Interviewer: The target is a lipid/polyisoprenoid-binding YceI-like domain-containing protein from Chloroflexota.

Target sequence: MSWKIDSAHSEINFSVRHLMVSNVRGRFERFSGVVNFDEENPQNSSVEVQIEAASINTREPQRDAHLRSPDFLNADQFPYLMFKSKRIEVLDDSHGRIIGDLTIRDVTREVVLDVVYNGKVKSPFGFTTAGFSASTKINRKDWGLVWNVALETGGVLVGEEINIQIEVELIHEQETEQAAAG

Starting minibinder: EYDDDELAFILEGALHDKNAIPQGMEYDEKEGAYRYLILFETEEAAREFIARLEGLNGEFKLERVKDNNGKIYWLLDVRLFLTEEEILELAQ

The two are predicted to dock like this:
Amino acid sequence: MSWKIDSAHSEINFSVRHLMVSNVRGRFERFSGVVNFDEENPQNSSVEVQIEAASINTREPQRDAHLRSPDFLNADQFPYLMFKSKRIEVLDDSHGRIIGDLTIRDVTREVVLDVVYNGKVKSPFGFTTAGFSASTKINRKDWGLVWNVALETGGVLVGEEINIQIEVELIHEQETEQAAAG
Amino acid sequence: EYDDDELAFILEGALHDKNAIPQGMEYDEKEGAYRYLILFETEEAAREFIARLEGLNGEFKLERVKDNNGKIYWLLDVRLFLTEEEILELAQ
């Protein structure tokens, strides 16, 4: 049985606080990956995703250009962010964790995604979709993303903590089921 | 009948400037003001932005700052004390 990421109905979102009073929010518009979703034994599942760094979108073109620059993602040299799962912990029927390696630029660090399974819906057109929400918080300095602005009053402009919220839909196509029945 | 987040979104769009590197806008309930943080690469660009907002009920603080590579920016901290009606008029 084969599940695929429906990137048209999936989102990778992030936010970072500035001066503790405002948030910069954005998303990555283009990503793809391979998911092995084992519905009967979810701990046997796996995921590998690549995200186009240049697809970063905060709805402000000059900010987006800066985020693509060597001060941040350096997207010309490192065109992809990468995530590869290492293990999956099942907490209950709808909650789990994905432990995996996140690569930003040339730095790889282990992260833990807190995952909620939202259920599945069968389409009258023969598709089944499964929904997941995932979240985590990272410190951008762990990947060497240290750009900031020092203020005359002390302190810095940009927060270190990045909040990541992911919404994913997986699609199961009925045509691939015939081969397994063999 | 807009809430504070919707008004902040509308206001940020109405204040768009091609020379600005916005750092975020939110309504600050304690101050009763929309707070907008902006970086500019030149003092001239920052002062042109301030001039466009002349006449609005606001407070502006402009600070010369350095990033961690020594590059100079001009950080503008804007507080706008605007009603919903005033925000919608700006967005026309």
């Amino acid at each position: 049985m084969s599940w695929k990421i429906d990137s048209a109905h999936s989102e990778i979102n992030f936010s970072v606080r500035h001066l503790m009073v405002s948030n910069v929010r954005g998303r990555f518009e283009r990503f793809s990956g391979v998911v092995n979703f084992d519905e009967e034994n979810p701990q046997n599942s796996s995921v590998e995703v690549q995200i186009e760094a240049a697809s970063i979108n905060t709805r402000e073109p000059q900010r987006d250009a800066h985020l693509r620059s060597p001060d941040f993602l350096n997207a010309d040299q490192f065109p992809y962010l990468m995530f590869k799962s290492k293990r999956i912990e099942v907490l209950d029927d709808s909650h789990g964790r994905i432990i995996g390696d996140l690569t930003i630029r040339d730095v790889t660090r282990e992260v833990v995604l807190d995952v909620v399974y939202n259920g599945k819906v069968k389409s009258p057109f023969g598709f089944t979709t499964a929904g997941f929400s995932a979240s985590t918080k990272i410190n951008r300095k762990d990947w060497g993303l240290v750009w900031n602005v020092a203020l005359e009053t002390g302190g810095v402009l940009v927060g270190e903590e990045i909040n990541i919220q992911i919404e994913v839909e997986l699609i199961h196509e009925q045509e691939t089921e015939q081969a397994a029945a063999g | 009948e807009y809430d504070d987040d919707e008004l902040a979104f509308i206001l940020e769009g109405a204040l768009h400037d091609k020379n600005a590197i916005p750092q975020g806008m939110e309504y600050d309930e304690k101050e009763g003001a929309y707070r907008y943080l902006i970086l500019f690469e030149t003092e001239e660009a920052a002062r042109e932005f301030i001039a466009r907002l002349e006449g609005l009920n606001g407070e502006f603080k402009l600070e010369r700052v350095k990033d961690n590579n020594g590059k100079i920016y001009w950080l503008l901290d804007v507080r706008l004390f605007l009603t919903e009606e005033e925000i919608l008029e700006l967005a026309q």

Designer: Every structure and every effect on binding here is computed rather than measured.

Interviewer: The first trial makes the binder mutation D67I. What happens?

Designer: Predicted affinity decreases, so the starting design remains the reference, the best design so far. Binder Asp67, in strand 4, hydrogen bonds to target Trp147, although it sits near the like-charged target Asp71. Isoleucine touches target Trp147, Asn148 and Val149 but cannot make that bond, and binder Lys66 loses a backbone hydrogen bond to target Ala150. Those losses seem to outweigh any relief from repulsion.

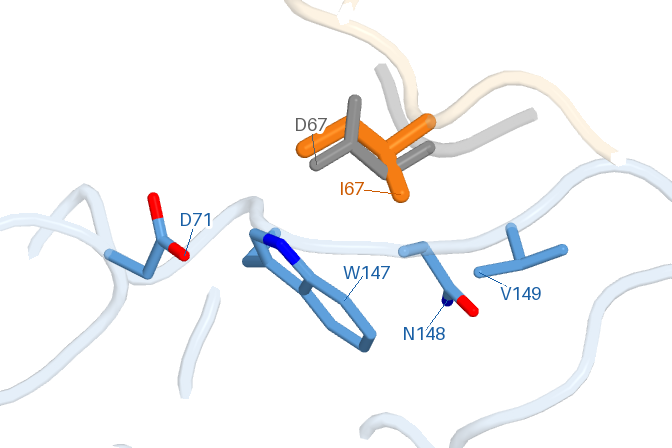
D67I with target Asp71, Trp147, Asn148 and Val149; in close-ups the old side chain is gray, the new one orange and target residues blue. Each close-up shows one of several predicted models, with close polar atoms joined by dashes; the discussion ignores those that don't recur across predictions.

Interviewer: What about K66R, next along the strand?

Designer: Predicted affinity is about the same, and lysine stays. Both residues pair with target Ala150 backbone to backbone, an interaction that needs neither charged tip.

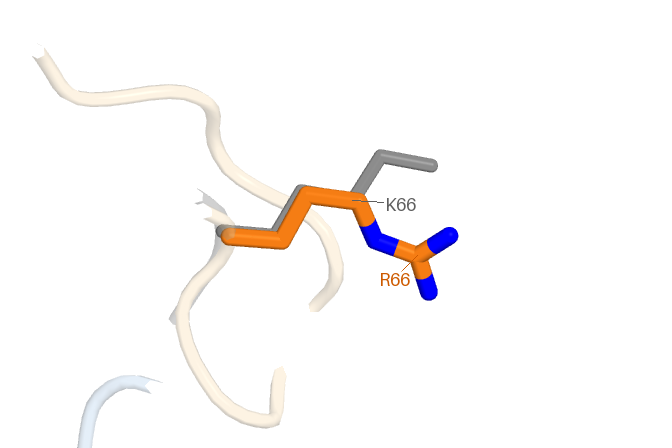
K66R, with no target residue close enough to be drawn.

Interviewer: How does E26G fare?

Designer: It increases predicted affinity and becomes the reference. Binder Glu26, in strand 2, lies against target Ser22, hydrogen bonds to target Asn23 and forms a salt bridge with target Arg25. Glycine gives that up and only grazes target Val21 and Ser22, so the contacts don't explain the gain.

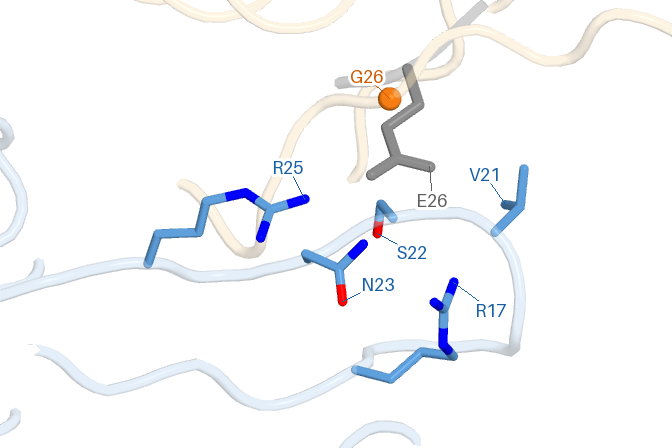
E26G with target Arg17, Val21, Ser22, Asn23 and Arg25.

Interviewer: With Gly26 carried forward, what does K66A do?

Designer: There is no real change in predicted affinity, and the mutation isn't kept. Alanine loses the backbone bond to target Ala150 and only skims target residues 148 to 150. Apparently neither the lysine nor that bond is essential on its own.

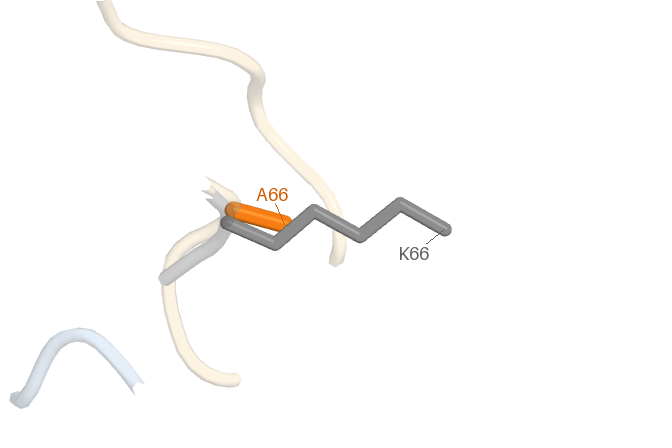
K66A, with no target residue near enough to show.

Interviewer: And E12I together with D17T?

Designer: The pair decreases predicted affinity and is dropped. In the reference, binder Glu12 in helix 1 touches target Glu60 and forms a salt bridge with target Arg63, while the backbone of binder Asp17, in a loop, bonds to target Gln62. Ile12 merely brushes that glutamate, and Thr17 has no consistent contact. Losing the salt bridge is a plausible cause, but this trial can't separate the mutations.

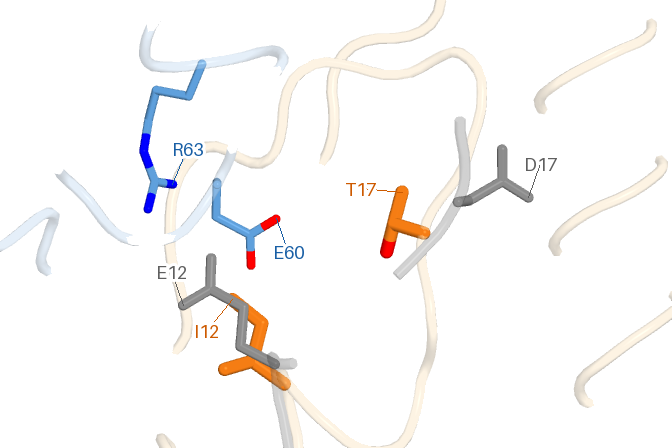
E12I and D17T with target Glu60 and Arg63.

Interviewer: K18E reverses a charge. What follows?

Designer: Predicted affinity holds level, and the reference stands. This binder loop residue hydrogen bonds to target Gln62 through its backbone with either side chain, which probably explains why its charge matters little.

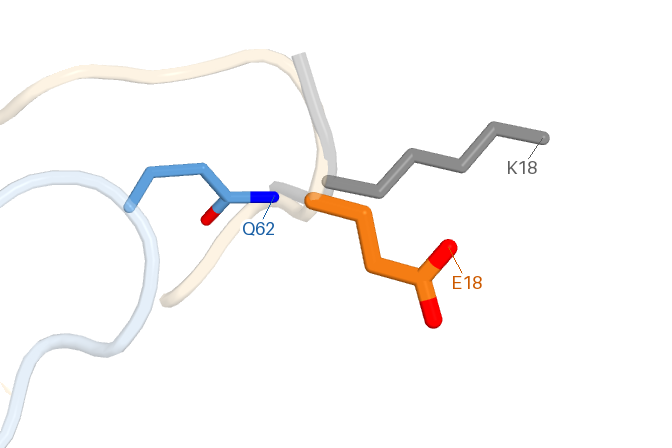
K18E beside target Gln62.

Interviewer: What comes of D5G with R35G?

Designer: A decrease in predicted affinity, so neither is kept. Binder Asp5, in helix 1, has only a faint contact with target Arg25, which glycine loses. Binder Arg35, in strand 3, rests against target Val21, whereas Gly35 hardly reaches target Ser22. Arginine's long carbon chain can cover a nonpolar residue, so removing it may hurt, though either glycine could also loosen the fold.

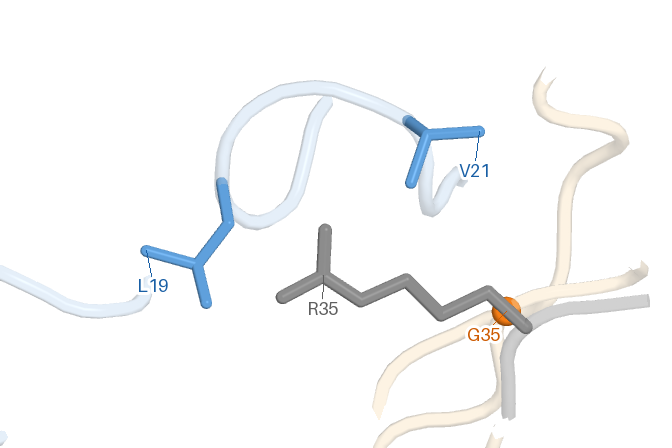
R35G with target Leu19 and Val21.

Interviewer: How does Q23T compare with the reference?

Designer: Predicted affinity decreases, and glutamine stays. From its loop, binder Gln23 hydrogen bonds to target His18 through both backbone and side chain, and nestles against that histidine and target Leu157. Threonine retains only the leucine contact. It is polar too, but perhaps too short to engage the histidine.

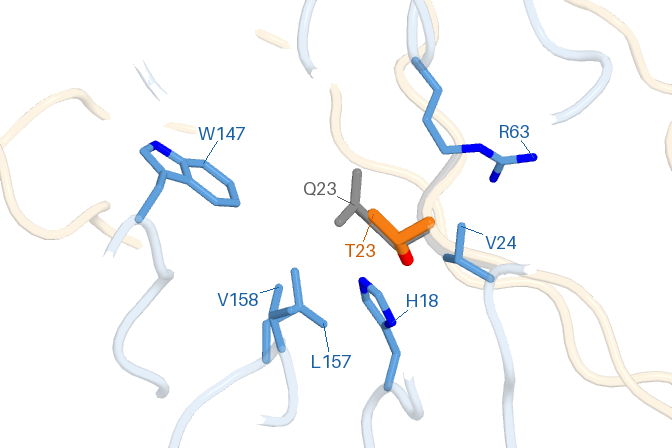
Q23T with target His18, Val24, Arg63, Trp147, Leu157 and Val158.

Interviewer: What is the result of D17S?

Designer: It leaves predicted affinity roughly unchanged and isn't adopted. Binder residues 17 and 18 lose their backbone bonds to target Gln62. Meanwhile, binder Ile21 replaces binder Pro22 against target Arg63, and binder Asn69 gains a hydrogen bond to target Asp71. The changes may balance out.

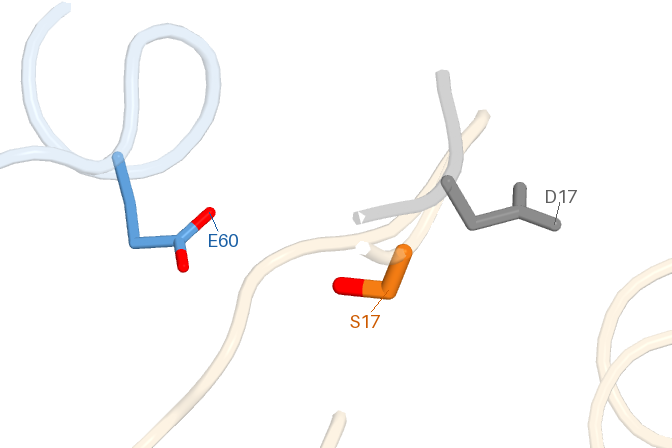
D17S near target Glu60.

Interviewer: What happens with L39Y and N69S together?

Designer: Predicted affinity decreases sharply, and both are discarded. Binder Leu39, in strand 3, sits against target Trp147 and Leu157, while binder Asn69, in a loop, lightly contacts target Asp71 and Trp147. The mutant can't be placed reliably on the target, so its contacts are unknown. A bulky tyrosine with a polar hydroxyl might fit that nonpolar patch poorly, but the serine could contribute too.

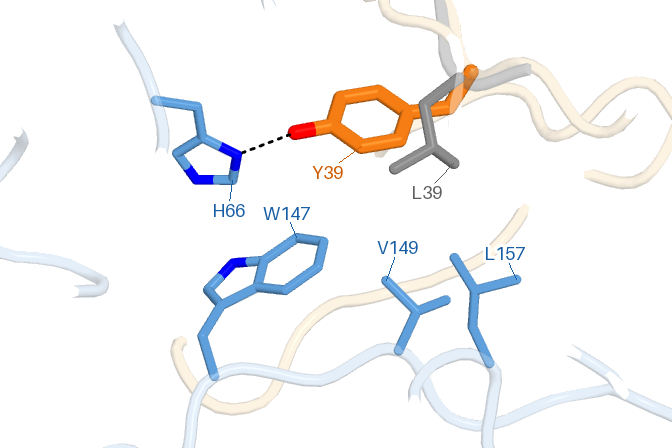
L39Y with target His66, Trp147, Val149 and Leu157.

Interviewer: And E12S on its own?

Designer: That decreases predicted affinity, so binder Glu12 remains. Serine loses the salt bridge to target Arg63 and scarcely meets target Glu60, just as isoleucine does. With this position isolated, it appears that attraction to the arginine is worth more than avoiding the nearby negative charge.

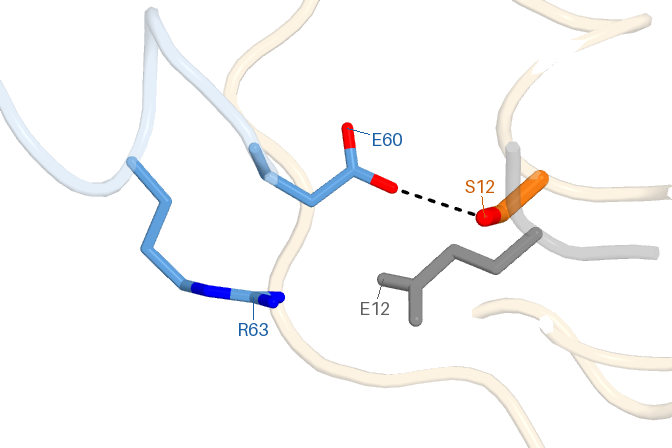
E12S with target Glu60 and Arg63.

Interviewer: How does L39F turn out?

Designer: Predicted affinity decreases, and leucine is retained. Phenylalanine keeps the contacts with target Trp147 and Leu157 and adds target Val149. However, binder Gln23 loses a hydrogen bond to target His18, and binder Lys66 loses its bond to target Ala150. An aromatic ring may push neighboring parts of the interface apart, which would fit the tyrosine trial too.

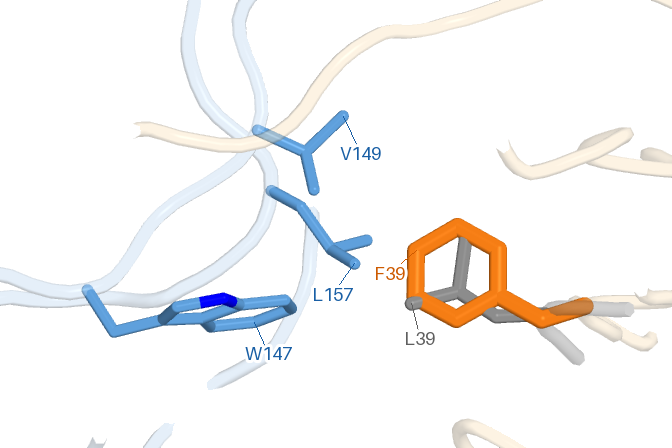
L39F with target Trp147, Val149 and Leu157.

Interviewer: What does D67V do?

Designer: Here predicted affinity decreases, leaving binder Asp67 in place. Valine touches target Trp147 without hydrogen bonding to it, and the binder also loses bonds to target His18 and Ala150. Both branched nonpolar replacements fare worse than aspartate, suggesting that this position benefits from a hydrogen-bond acceptor for the tryptophan's ring NH.

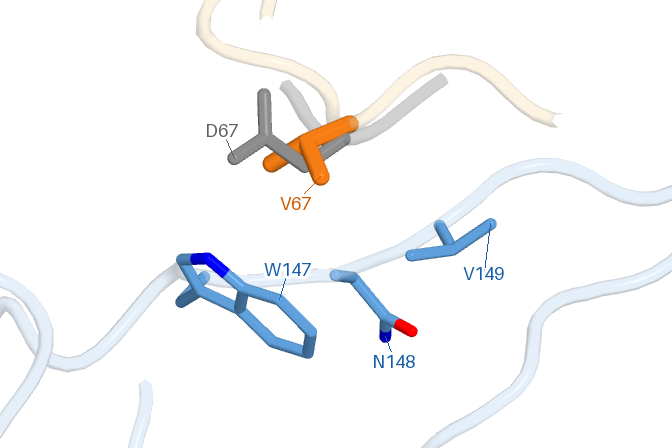
D67V with target Trp147, Asn148 and Val149.

Interviewer: What about N68T combined with Y73W?

Designer: Together they increase predicted affinity, and both enter the reference. Binder Thr68, in a loop, preserves the asparagine's contact with target Trp147 and its backbone and side-chain hydrogen bonds to the backbone of target Asn148. Binder Trp73, in strand 5, leans on target Trp147 as tyrosine does. Elsewhere, binder Ile21 settles against target Gln62 and Arg63, and binder Asn69 bonds to target Asp71. A broader ring or a reshaped loop might improve the fit, but neither mutation can be credited alone.

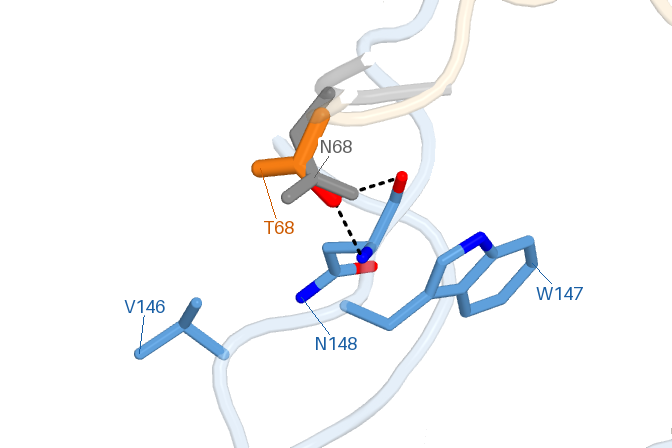
N68T with target Val146, Trp147 and Asn148.

Interviewer: On that reference, how do H16N and T68V fare?

Designer: Predicted affinity decreases, and neither carries forward. Binder His16, in a loop, hydrogen bonds to target Glu60, while Asn16 makes no lasting contact. Binder Val68 keeps the backbone pairing with target Asn148 but loses the side-chain bond and the contact with target Trp147. Valine has threonine's shape with a methyl in place of the hydroxyl, so it cannot supply that bond. Either mutation could be responsible.

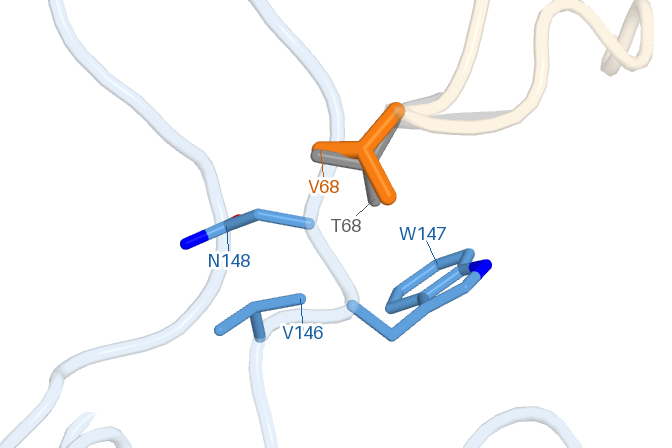
T68V with target Val146, Trp147 and Asn148.

Interviewer: What is the outcome of A20Y plus Q23W?

Designer: They decrease predicted affinity and are set aside. Binder position 20, in strand 1, only grazes target Gln62 with either residue. Binder Trp23 presses against target Arg63, Leu67, Phe72, Leu157 and Val158 and hydrogen bonds to target His66, but gives up glutamine's hold on target His18. The binder also loses a contact with target Leu19 and a bond to target Glu152. Wider contact may not repay those losses, though the tyrosine's share is unknown.

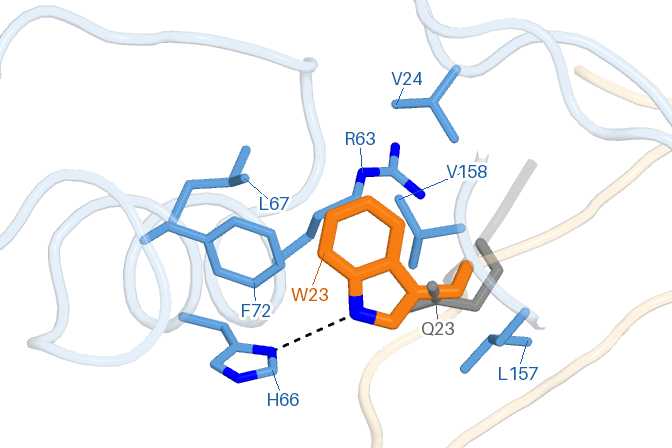
Q23W with target Val24, Arg63, His66, Leu67, Phe72, Leu157 and Val158.

Interviewer: And M25P?

Designer: Predicted affinity increases, making this the reference. Binder Met25, in a loop, has only a glancing contact with target Ser22. Proline pairs backbone to backbone with target Asn23, and binder Leu37 gains contact with target Leu157. Proline has no backbone NH, but its carbonyl can accept a hydrogen bond, and its ring may hold the loop in a shape that suits the target strand.

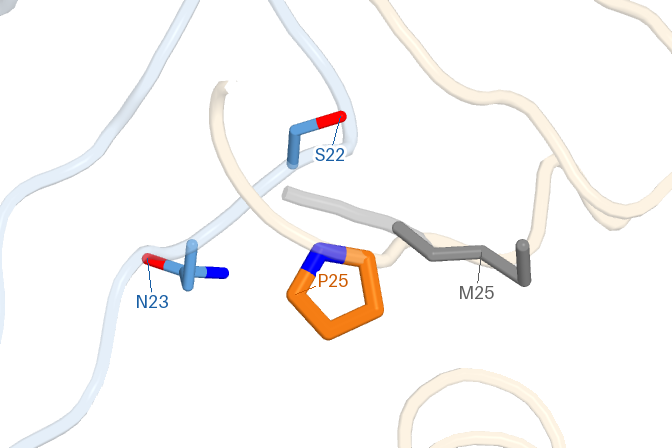
M25P with target Ser22 and Asn23.

Interviewer: What happens with Q23N and G24S in the same loop?

Designer: Predicted affinity stays about the same, so the reference is unchanged. Binder Asn23 keeps the contact with target Leu157 but lets go of target His18. Binder Ser24 now touches and hydrogen bonds to that histidine, in place of glycine's backbone bond to target Ser22. Binder Pro25 switches its bond from target Asn23 to Ser22. The serine may be covering for the glutamine, a compensation absent in Q23T.

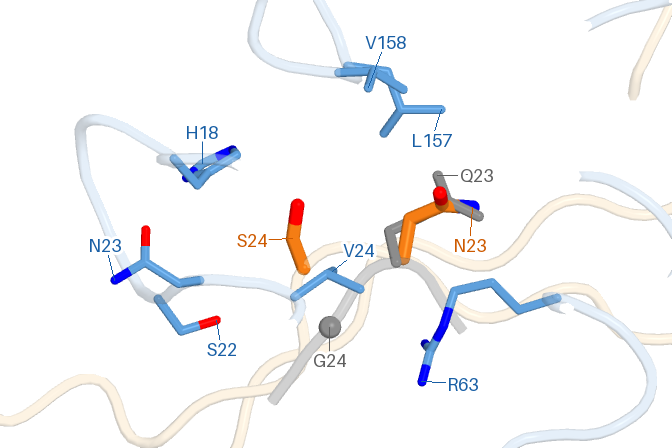
Q23N and G24S with target His18, Ser22, Asn23, Val24, Arg63, Leu157 and Val158.

Interviewer: Which design is best overall?

Designer: The one carrying M25P, E26G, N68T and Y73W. Its predicted affinity is far higher than the starting design's, and its interface is modelled with confidence.

Final sequence: EYDDDELAFILEGALHDKNAIPQGPGYDEKEGAYRYLILFETEEAAREFIARLEGLNGEFKLERVKDTNGKIWWLLDVRLFLTEEEILELAQ

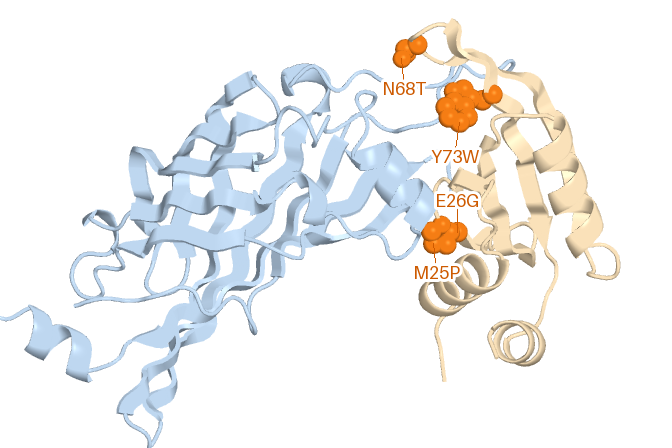
The whole final complex, with the target pale blue, the binder pale orange and side chains that differ from the start as orange spheres.

Interviewer: So what does this target want from a binder?

Designer: The predictions favor a mix of polar and nonpolar partners around target Trp147. On the binder, that means a hydrogen-bond acceptor at Asp67, a moderately sized nonpolar side chain at Leu39, and the aromatic Trp73 together with Thr68, whose hydroxyl bonds to the backbone of target Asn148.

They also favor a hydrogen-bond partner for target His18, supplied by binder Gln23, and an acidic binder Glu12 facing target Arg63. Beside target Ser22 and Asn23, binder Pro25 and Gly26 are preferred, possibly for their backbone shape. Binder Arg35 and Leu37 cover the nonpolar target Val21 and Leu19, though no trial isolates either. Binder positions 18 and 66 tolerate the side chains tried.

On the binder, the predictions argue against aromatic rings at 39, branched nonpolar residues at 67, removing the charge at 12, and loop changes that leave target His18 without a partner. A side chain that touches more of the target can still lower predicted affinity when existing hydrogen bonds are lost along the way.